The target is a type II toxin-antitoxin system RelE/ParE family toxin from Treponema.

Target sequence: MDFSVSISNQAEEDLADIYSFILNEYKSQINAYAVLGRLYTEINNLSFMADGYHLYPNEPWYSRGLRYFSINDYSIFYIIKDVEDRKEARVTHVTNGKRDLDRFLSDMKID

Starting nanobody, numbered sequentially: QVQLVESGGGLVQPGRSLRLSCAASGYIFSSAQMAWYRQAPGKQRELVASIVGLGITLYADSVKGRFTISRDNGKNTVYLQMNSLKPEDTAVYYCNVNIGQYWGQGTQVTVSS

Predicted complex (target, then binder):
């Protein structure tokens, strides 16, 4: 089943923040861009994989249908929505590291 | 699937400008990577400029300050503004979406006296 893919404004900001952090830490635009390109590629792959990743195991996110996956040190969170005659995978947040994920998620809004 | 149509190439004199356009048909999400590559005769295809997300860009060193990539998400279109063109910019320019996934057929740019 094919999904459309969208990214929330918050998740776009998260991705831009990751880019800026890598750029400032490693002083390499090529490396920062490559990491970002990898993340957008994996997000685009939700177009055919969105129903294959696990629900986040803790409430209230599990009951709300929040799904996630990780690429290296990054976790990508998304929900599946019904939009007219098709499904949409909407990325809600992206974070670096797994530390304190319940706190990170408690501060987020799901669009 | 996604089809890409480039336009705007041509023959121009050194120092002049061209603007390339690439319109994508079919579905792409608004933050997908879009890029321009070029290939001169006898050379490997090389990245010219790329844009992803909310306007994060990467340029080849040889075009920095002269070329500008931009996109119009409402039209699924990516542009390459090429200023101060040099003979070394002569190549077939290819549009790319999703890092090598979708390619256009190319548009020729020739910079010659």
């Amino acid at each position: 089943m094919d999904f459309s893919v969208s990214i929330s404004n918050q998740a776009e900001e998260d991705l831009a923040d990751i880019y800026s952090f890598i750029l400032n830490e490693y002083k390499s635009q090529i490396n920062a861009y490559a990491v970002l390109g990898r993340l957008y590629t994996e997000i685009n792959n939700l177009s055919f994989m969105a129903d294959g990743y696990h629900l986040y195991p803790n409430e209230p996110w599990y009951s709300r249908g929040l799904r996630y996956f990780s690429i290296n040190d990054y976790s990508i969170f998304y929900i599946i929505k019904d939009v007219e005659d098709r499904k949409e995978a909407r990325v809600t947040h992206v974070t670096n590291g797994k530390r304190d994920l319940d706190r990170f998620l408690s501060d987020m809004k799901i669009d | 699937q996604v089809q890409l149509v480039e336009s705007g190439g041509g023959l121009v004199q050194p120092g002049r400008s061209l603007r390339l356009s690439c319109a994508a048909s079919g579905y792409i999400f608004s933050s997908a990577q879009m890029a321009w590559y070029r290939q001169a005769p006898g050379k490997q295809r090389e990245l010219v400029a790329s844009i992803v997300g909310l306007g994060i860009t990467l340029y080849a060193d040889s075009v920095k300050g002269r070329f500008t990539i931009s996109r119009d998400n409402g039209k699924n279109t990516v542009y390459l503004q090429m200023n101060s063109l040099k003979p070394e910019d002569t190549a077939v320019y290819y549009c790319n979406v999703n890092i090598g996934q979708y390619w256009g057929q190319g548009t020729q740019v020739t910079v010659s006296s």

All structures and binding effects here are model predictions, and experiments might show otherwise.

Consider F29M with I99E. The nanobody's Phe29, in CDR1, rests on the target's Val5, Ile7 and Asn44, and its Ile99, in CDR3, on Gly37. Predicted affinity rises, making this the running best. Met29 also reaches the target's Ile43, while Glu99 stays on Gly37 and hydrogen-bonds to Thr41. Flexible methionine and polar glutamate could each be helping.

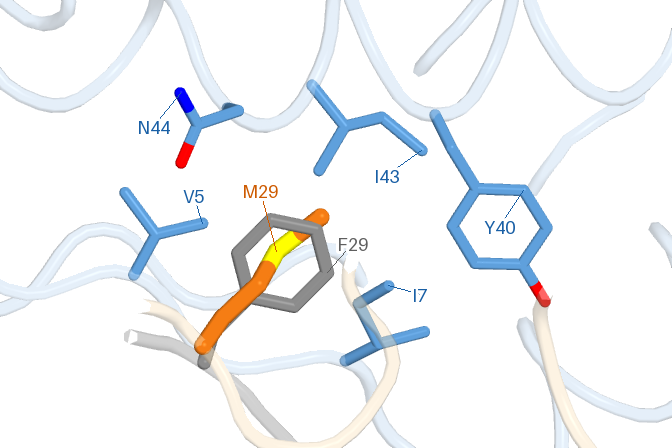
F29M, with the old side chain gray, the new one orange, and target Val5, Ile7, Ile43 and Asn44 blue. Here and below, any dashes link polar atoms that lie close in one sampled model; only those that persist from model to model count as bonds in the text.

The next mutant pairs M29I, on that hydrophobic patch, with G53Y in CDR2, where glycine grazes the target's Glu12 and Tyr40. It is predicted to lower affinity sharply. No reliable pose emerges; tyrosine may not fit where glycine sat, though the branched isoleucine could also be responsible.

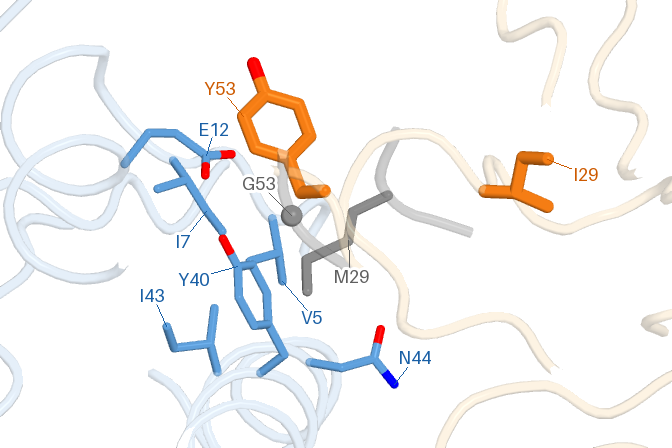
M29I and G53Y laid onto the earlier pose, near target Ile7, Glu12, Tyr40 and Ile43.

I56L alters a CDR2 residue lying against the target's Tyr19, Tyr33 and Leu36. This mutant is modelled to bind much more loosely. Leu56 keeps only Tyr19, and new packing between binder Asn98 and target Thr41 does not compensate. Side-chain shape seems to matter beyond hydrophobicity.

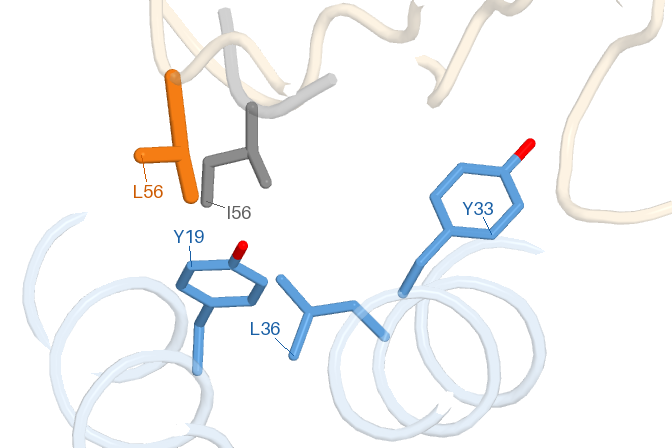
I56L with target Tyr19, Tyr33 and Leu36.

L54W enlarges the CDR2 residue resting on the target's Glu12. The binder bearing it is expected to engage far less tightly than the running best, and it finds no convincing pose. The indole may be too bulky beside this helix.

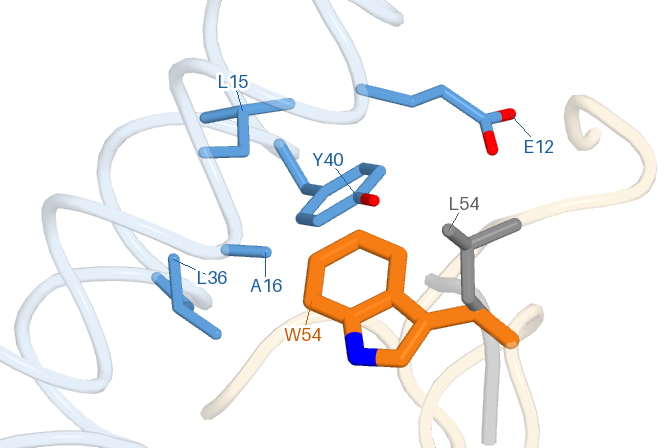
L54W with target Glu12, Leu15, Ala16 and Tyr40.

A32Q lengthens a CDR1 residue with no persistent target contact. Against the running best, the predicted advantage goes to the mutant, which is carried forward. Gln32 lies against the target's Asn44, so a longer polar side chain probably bridges a gap alanine leaves open.

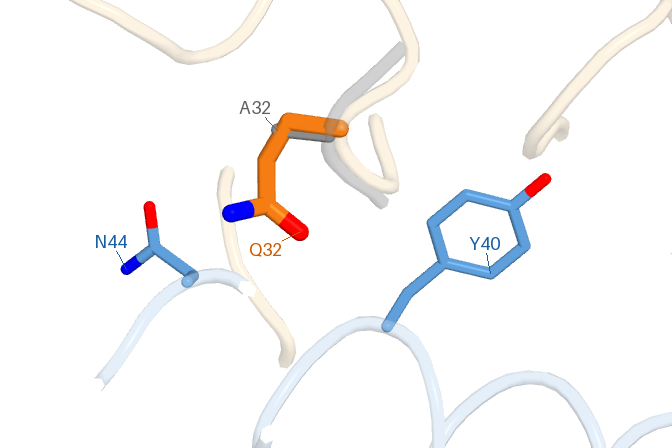
A32Q with target Tyr40 and Asn44.

I56F returns to the site on the target's Tyr19, Tyr33 and Leu36, alongside N98S in CDR3, where asparagine skims Thr41 and Asn44. Given these mutations, the model expects diminished binding. Phe56 adds the target's Ala16, but Ser98 has no lasting contact. Binder Ser31 loses its hydrogen bond to Glu12, and binder Tyr27 and Val52 lose some packing, so the ring may be nudging the loops aside.

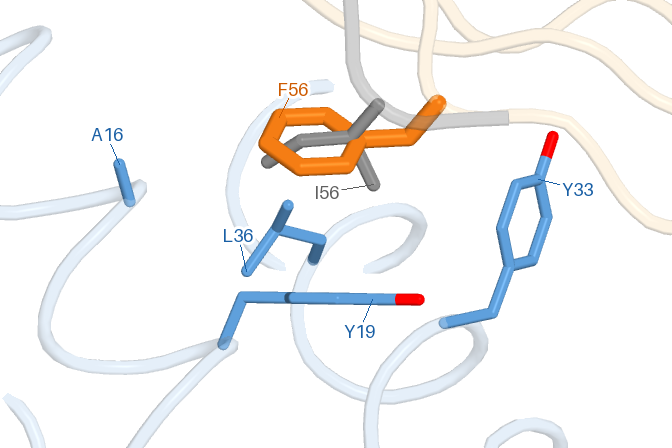
I56F with target Ala16, Tyr19, Tyr33 and Leu36.

Now take S31N with L58Y. Ser31, in CDR1, hydrogen-bonds to the target's Glu12 and touches Tyr40; Leu58, in CDR2, covers Gln29, Ile30 and Tyr33. Predicted affinity falls steeply, with no dependable pose. Both replacements are larger, and either might crowd the interface.

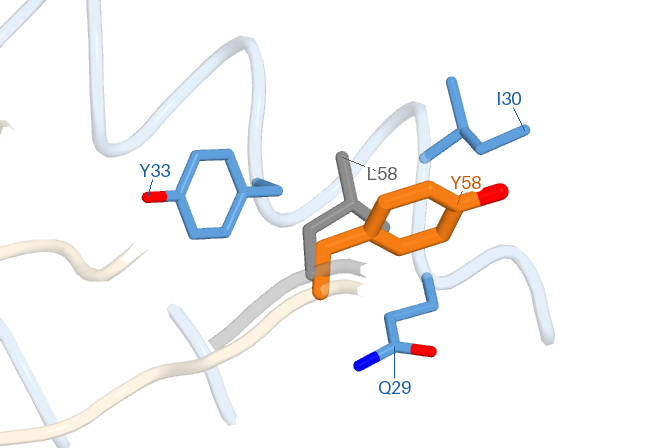
L58Y laid onto the earlier pose, with target Gln29, Ile30 and Tyr33.

Q32I replaces the glutamine on the target's Asn44, and S50M the CDR2 serine that packs against and hydrogen-bonds to Tyr33. The pair is computed to be strongly affinity-lowering. The placement is too uncertain to read contacts from, but methionine cannot stand in for the serine hydroxyl.

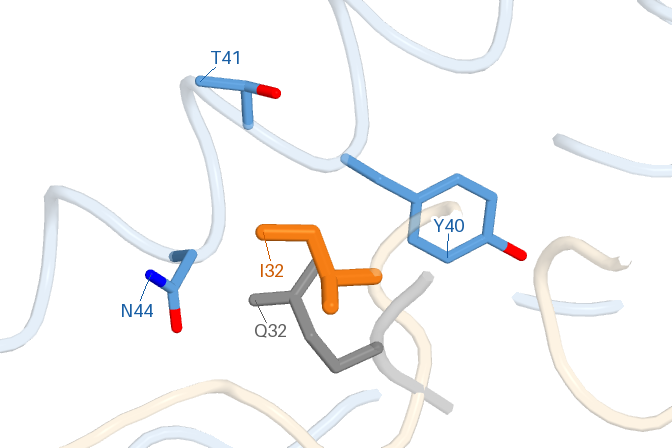
Q32I with target Tyr40, Thr41 and Asn44.

As for N98R, the original asparagine only brushes the target's Thr41 and Asn44. This mutant is predicted to bind more loosely. Arg98 lies on Asn44 and hydrogen-bonds to Asn45, so the added contacts do not explain the result.

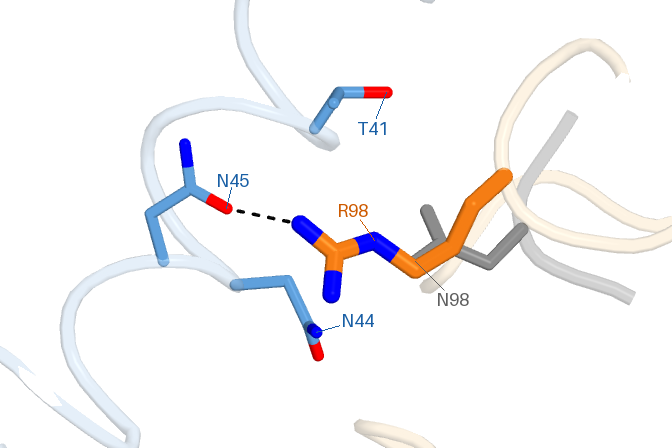
N98R with target Thr41, Asn44 and Asn45.

Y27F changes a CDR1 tyrosine that touches the target's Ser4 and hydrogen-bonds to the Val5 backbone, while S31Q changes the partner of Glu12 and Tyr40. The binder bearing both is modelled to engage much less tightly. Phe27 loses steady contact, Gln31 makes only glancing ones, and binder Met29 leaves Val5, Ile7 and Ile43. CDR1 appears to have come unseated.

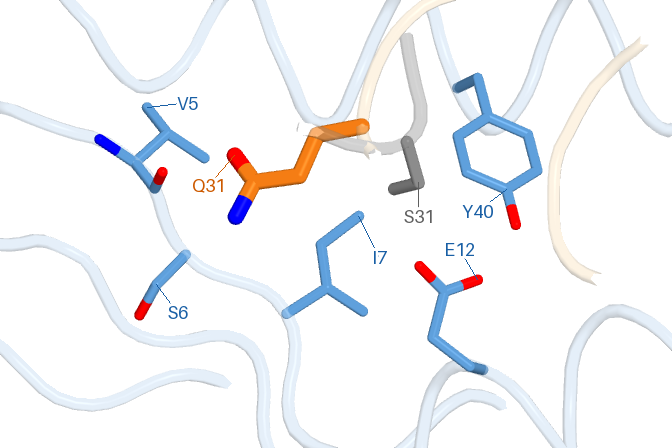
S31Q with target Val5, Ser6, Ile7, Glu12 and Tyr40.

S31G and S50A remove the hydroxyls that bond to the target's Glu12 and Tyr33, respectively. The computed advantage lies heavily with the running best. Gly31 merely grazes Tyr40, and Ala50 still touches Tyr33. Binder Gln33 gains that tyrosine while binder Ile56 loses it. The missing hydrogen bonds are a likely cause, though their shares cannot be separated.

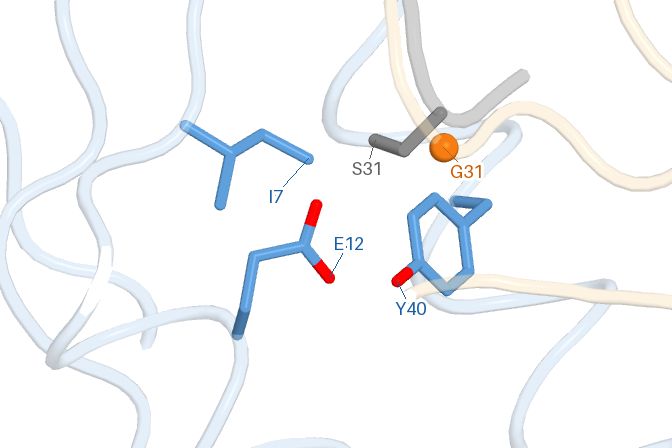
S31G with target Ile7, Glu12 and Tyr40.

S50V, L54K and E99A change the residues on the target's Tyr33, Glu12 and Gly37, respectively. Given all three, the model expects greatly diminished binding. The pose shifts, and Lys54 just skims Asn9 instead of pairing with Glu12. Ala99 gains a backbone hydrogen bond to Tyr33, but binder positions 50 and 51 lose their bonds to it, suggesting that CDR2 has slipped.

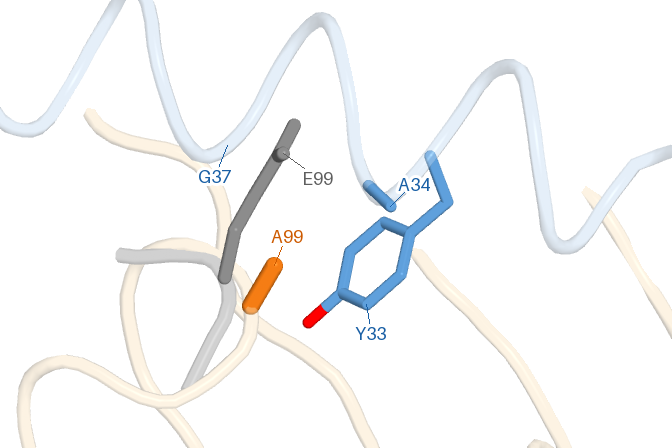
E99A, with the old binder laid onto the new pose, near target Tyr33, Ala34 and Gly37.

Consider Y27E with L54H, replacing the residues on the target's Ser4 and Val5 and on Glu12. Predicted affinity is much lower. His54 retains Glu12, but Glu27 makes no lasting contact, and in a shifted pose binder Met29 leaves Ile7, Ile43 and Asn44. Glutamate may be a poor substitute for a ring beside this strand.

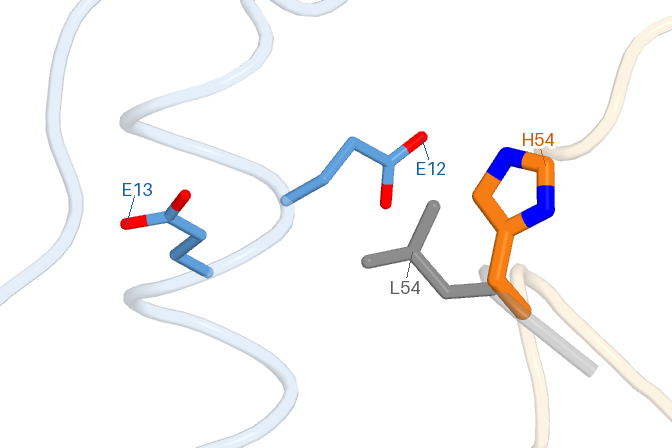
L54H with target Glu12 and Glu13.

Another mutant combines Y27W, at the target's Ser4 and Val5; V52I, in CDR2 against Tyr33, Leu36 and Tyr40; and Q101R, in CDR3 and scarcely reaching Asn44. It is predicted to be strongly affinity-lowering. Trp27 rests on Val5, Ile52 keeps valine's partners, and Arg101 meets the target's Phe48. These contacts offer no clear explanation.

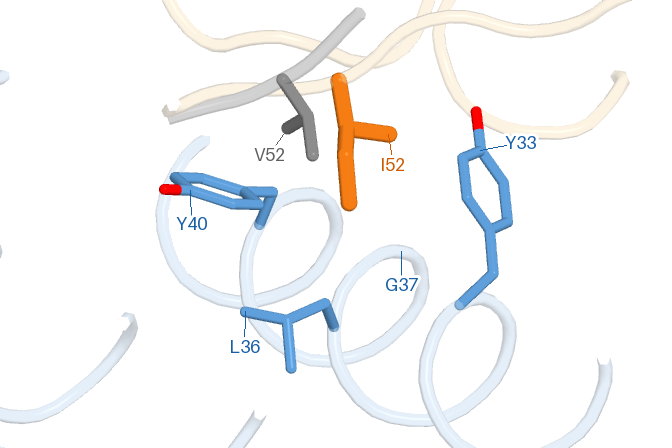
V52I with target Tyr33, Leu36, Gly37 and Tyr40.

With L58D and N98E, acids replace the leucine on the target's Gln29, Ile30 and Tyr33 and the asparagine near Thr41 and Asn44. The mutant is expected to bind far more loosely, and no trustworthy pose is found. Burying aspartate against a largely nonpolar surface could be costly, although Glu98 may contribute.

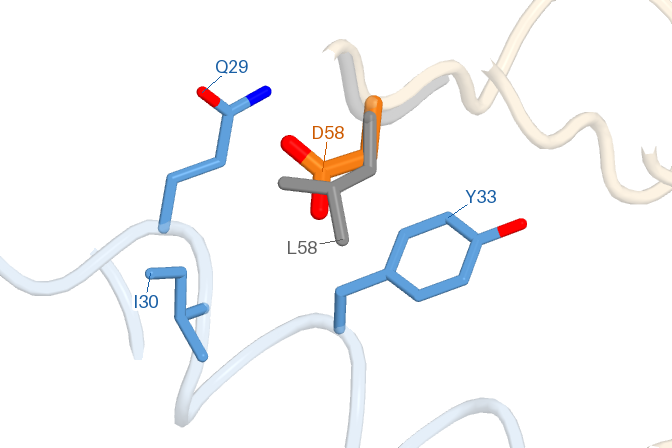
L58D laid onto the earlier pose, with target Gln29, Ile30 and Tyr33.

Y27W and V52I, at the target's Ser4 and Val5 and its Tyr33, Leu36 and Tyr40, now come with M34R, at a CDR1 position without steady contact. This binder is predicted to engage more tightly and becomes the running best. Trp27 lies on Val5, and Ile52 keeps its packing. Both Ile52 and binder Ser50 gain backbone hydrogen bonds to Tyr33, though binder Gln32 leaves Asn44 and Ile56 leaves Leu36. Arg34 makes no lasting contact and may act indirectly. The contrast with the earlier Y27W and V52I mutant could reflect adding M34R, omitting Q101R, or both.

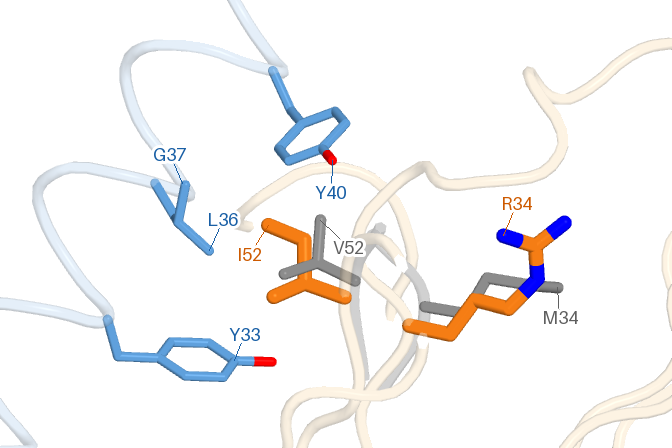
V52I and M34R with target Tyr33, Leu36, Gly37 and Tyr40.

S31V and L54F change two residues touching the target's Glu12, with Ser31 also on Tyr40. The predicted advantage goes to the running best by a wide margin. Phe54 adds the target's Ala16, but Val31 loses steady contact, binder Trp27 leaves Val5, and Met29 leaves Ile7 and Ile43. Losing the serine may again be loosening CDR1.

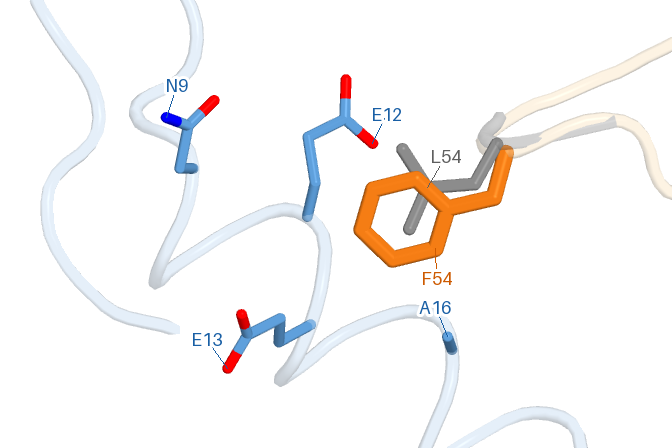
L54F with target Asn9, Glu12, Glu13 and Ala16.

The best design overall carries Y27W, F29M, A32Q, M34R, V52I and I99E. It is predicted to bind far better than the start, with a confidently modelled interface.

Final sequence: QVQLVESGGGLVQPGRSLRLSCAASGWIMSSQQRAWYRQAPGKQRELVASIIGLGITLYADSVKGRFTISRDNGKNTVYLQMNSLKPEDTAVYYCNVNEGQYWGQGTQVTVSS

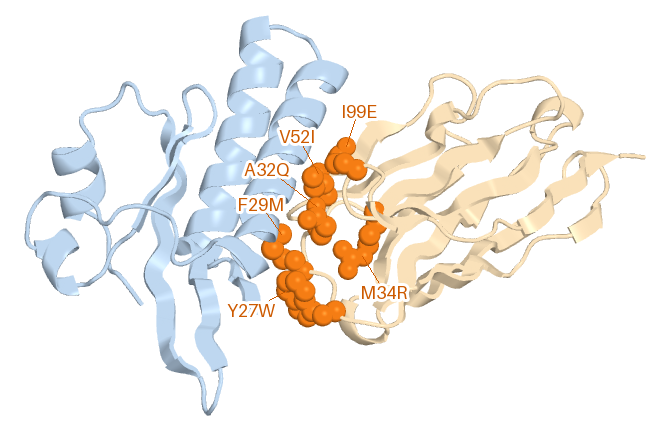
The final complex, with the target pale blue, the binder pale orange and the mutated side chains as orange spheres.

For this target, the predictions favor a CDR2 fitted closely around its Tyr33. Binder positions 50 to 52 supply backbone hydrogen bonds, with a serine hydroxyl at 50. Aliphatic side chains do the packing: isoleucine at 52 and 56, and leucine at 54 and 58. In CDR1, they favor tryptophan at 27 and flexible methionine at 29 over the target's Val5 region, serine at 31 for Glu12, and glutamine at 32, which ends up bonded to the Tyr40 backbone. In the final CDR3, Asn98 bonds to the target's Thr41 and Glu99 rests on Gly37.

The predictions argue against tryptophan at 54, leucine at 56 and arginine at 98, each tested alone. Every mutant that replaced binder Ser31, Ser50, Gly53 or Leu58 also fared much worse, though always with other mutations present. Extra contacts are a poor guide here, especially when they come at the expense of the serine hydrogen bonds or the seating of Met29.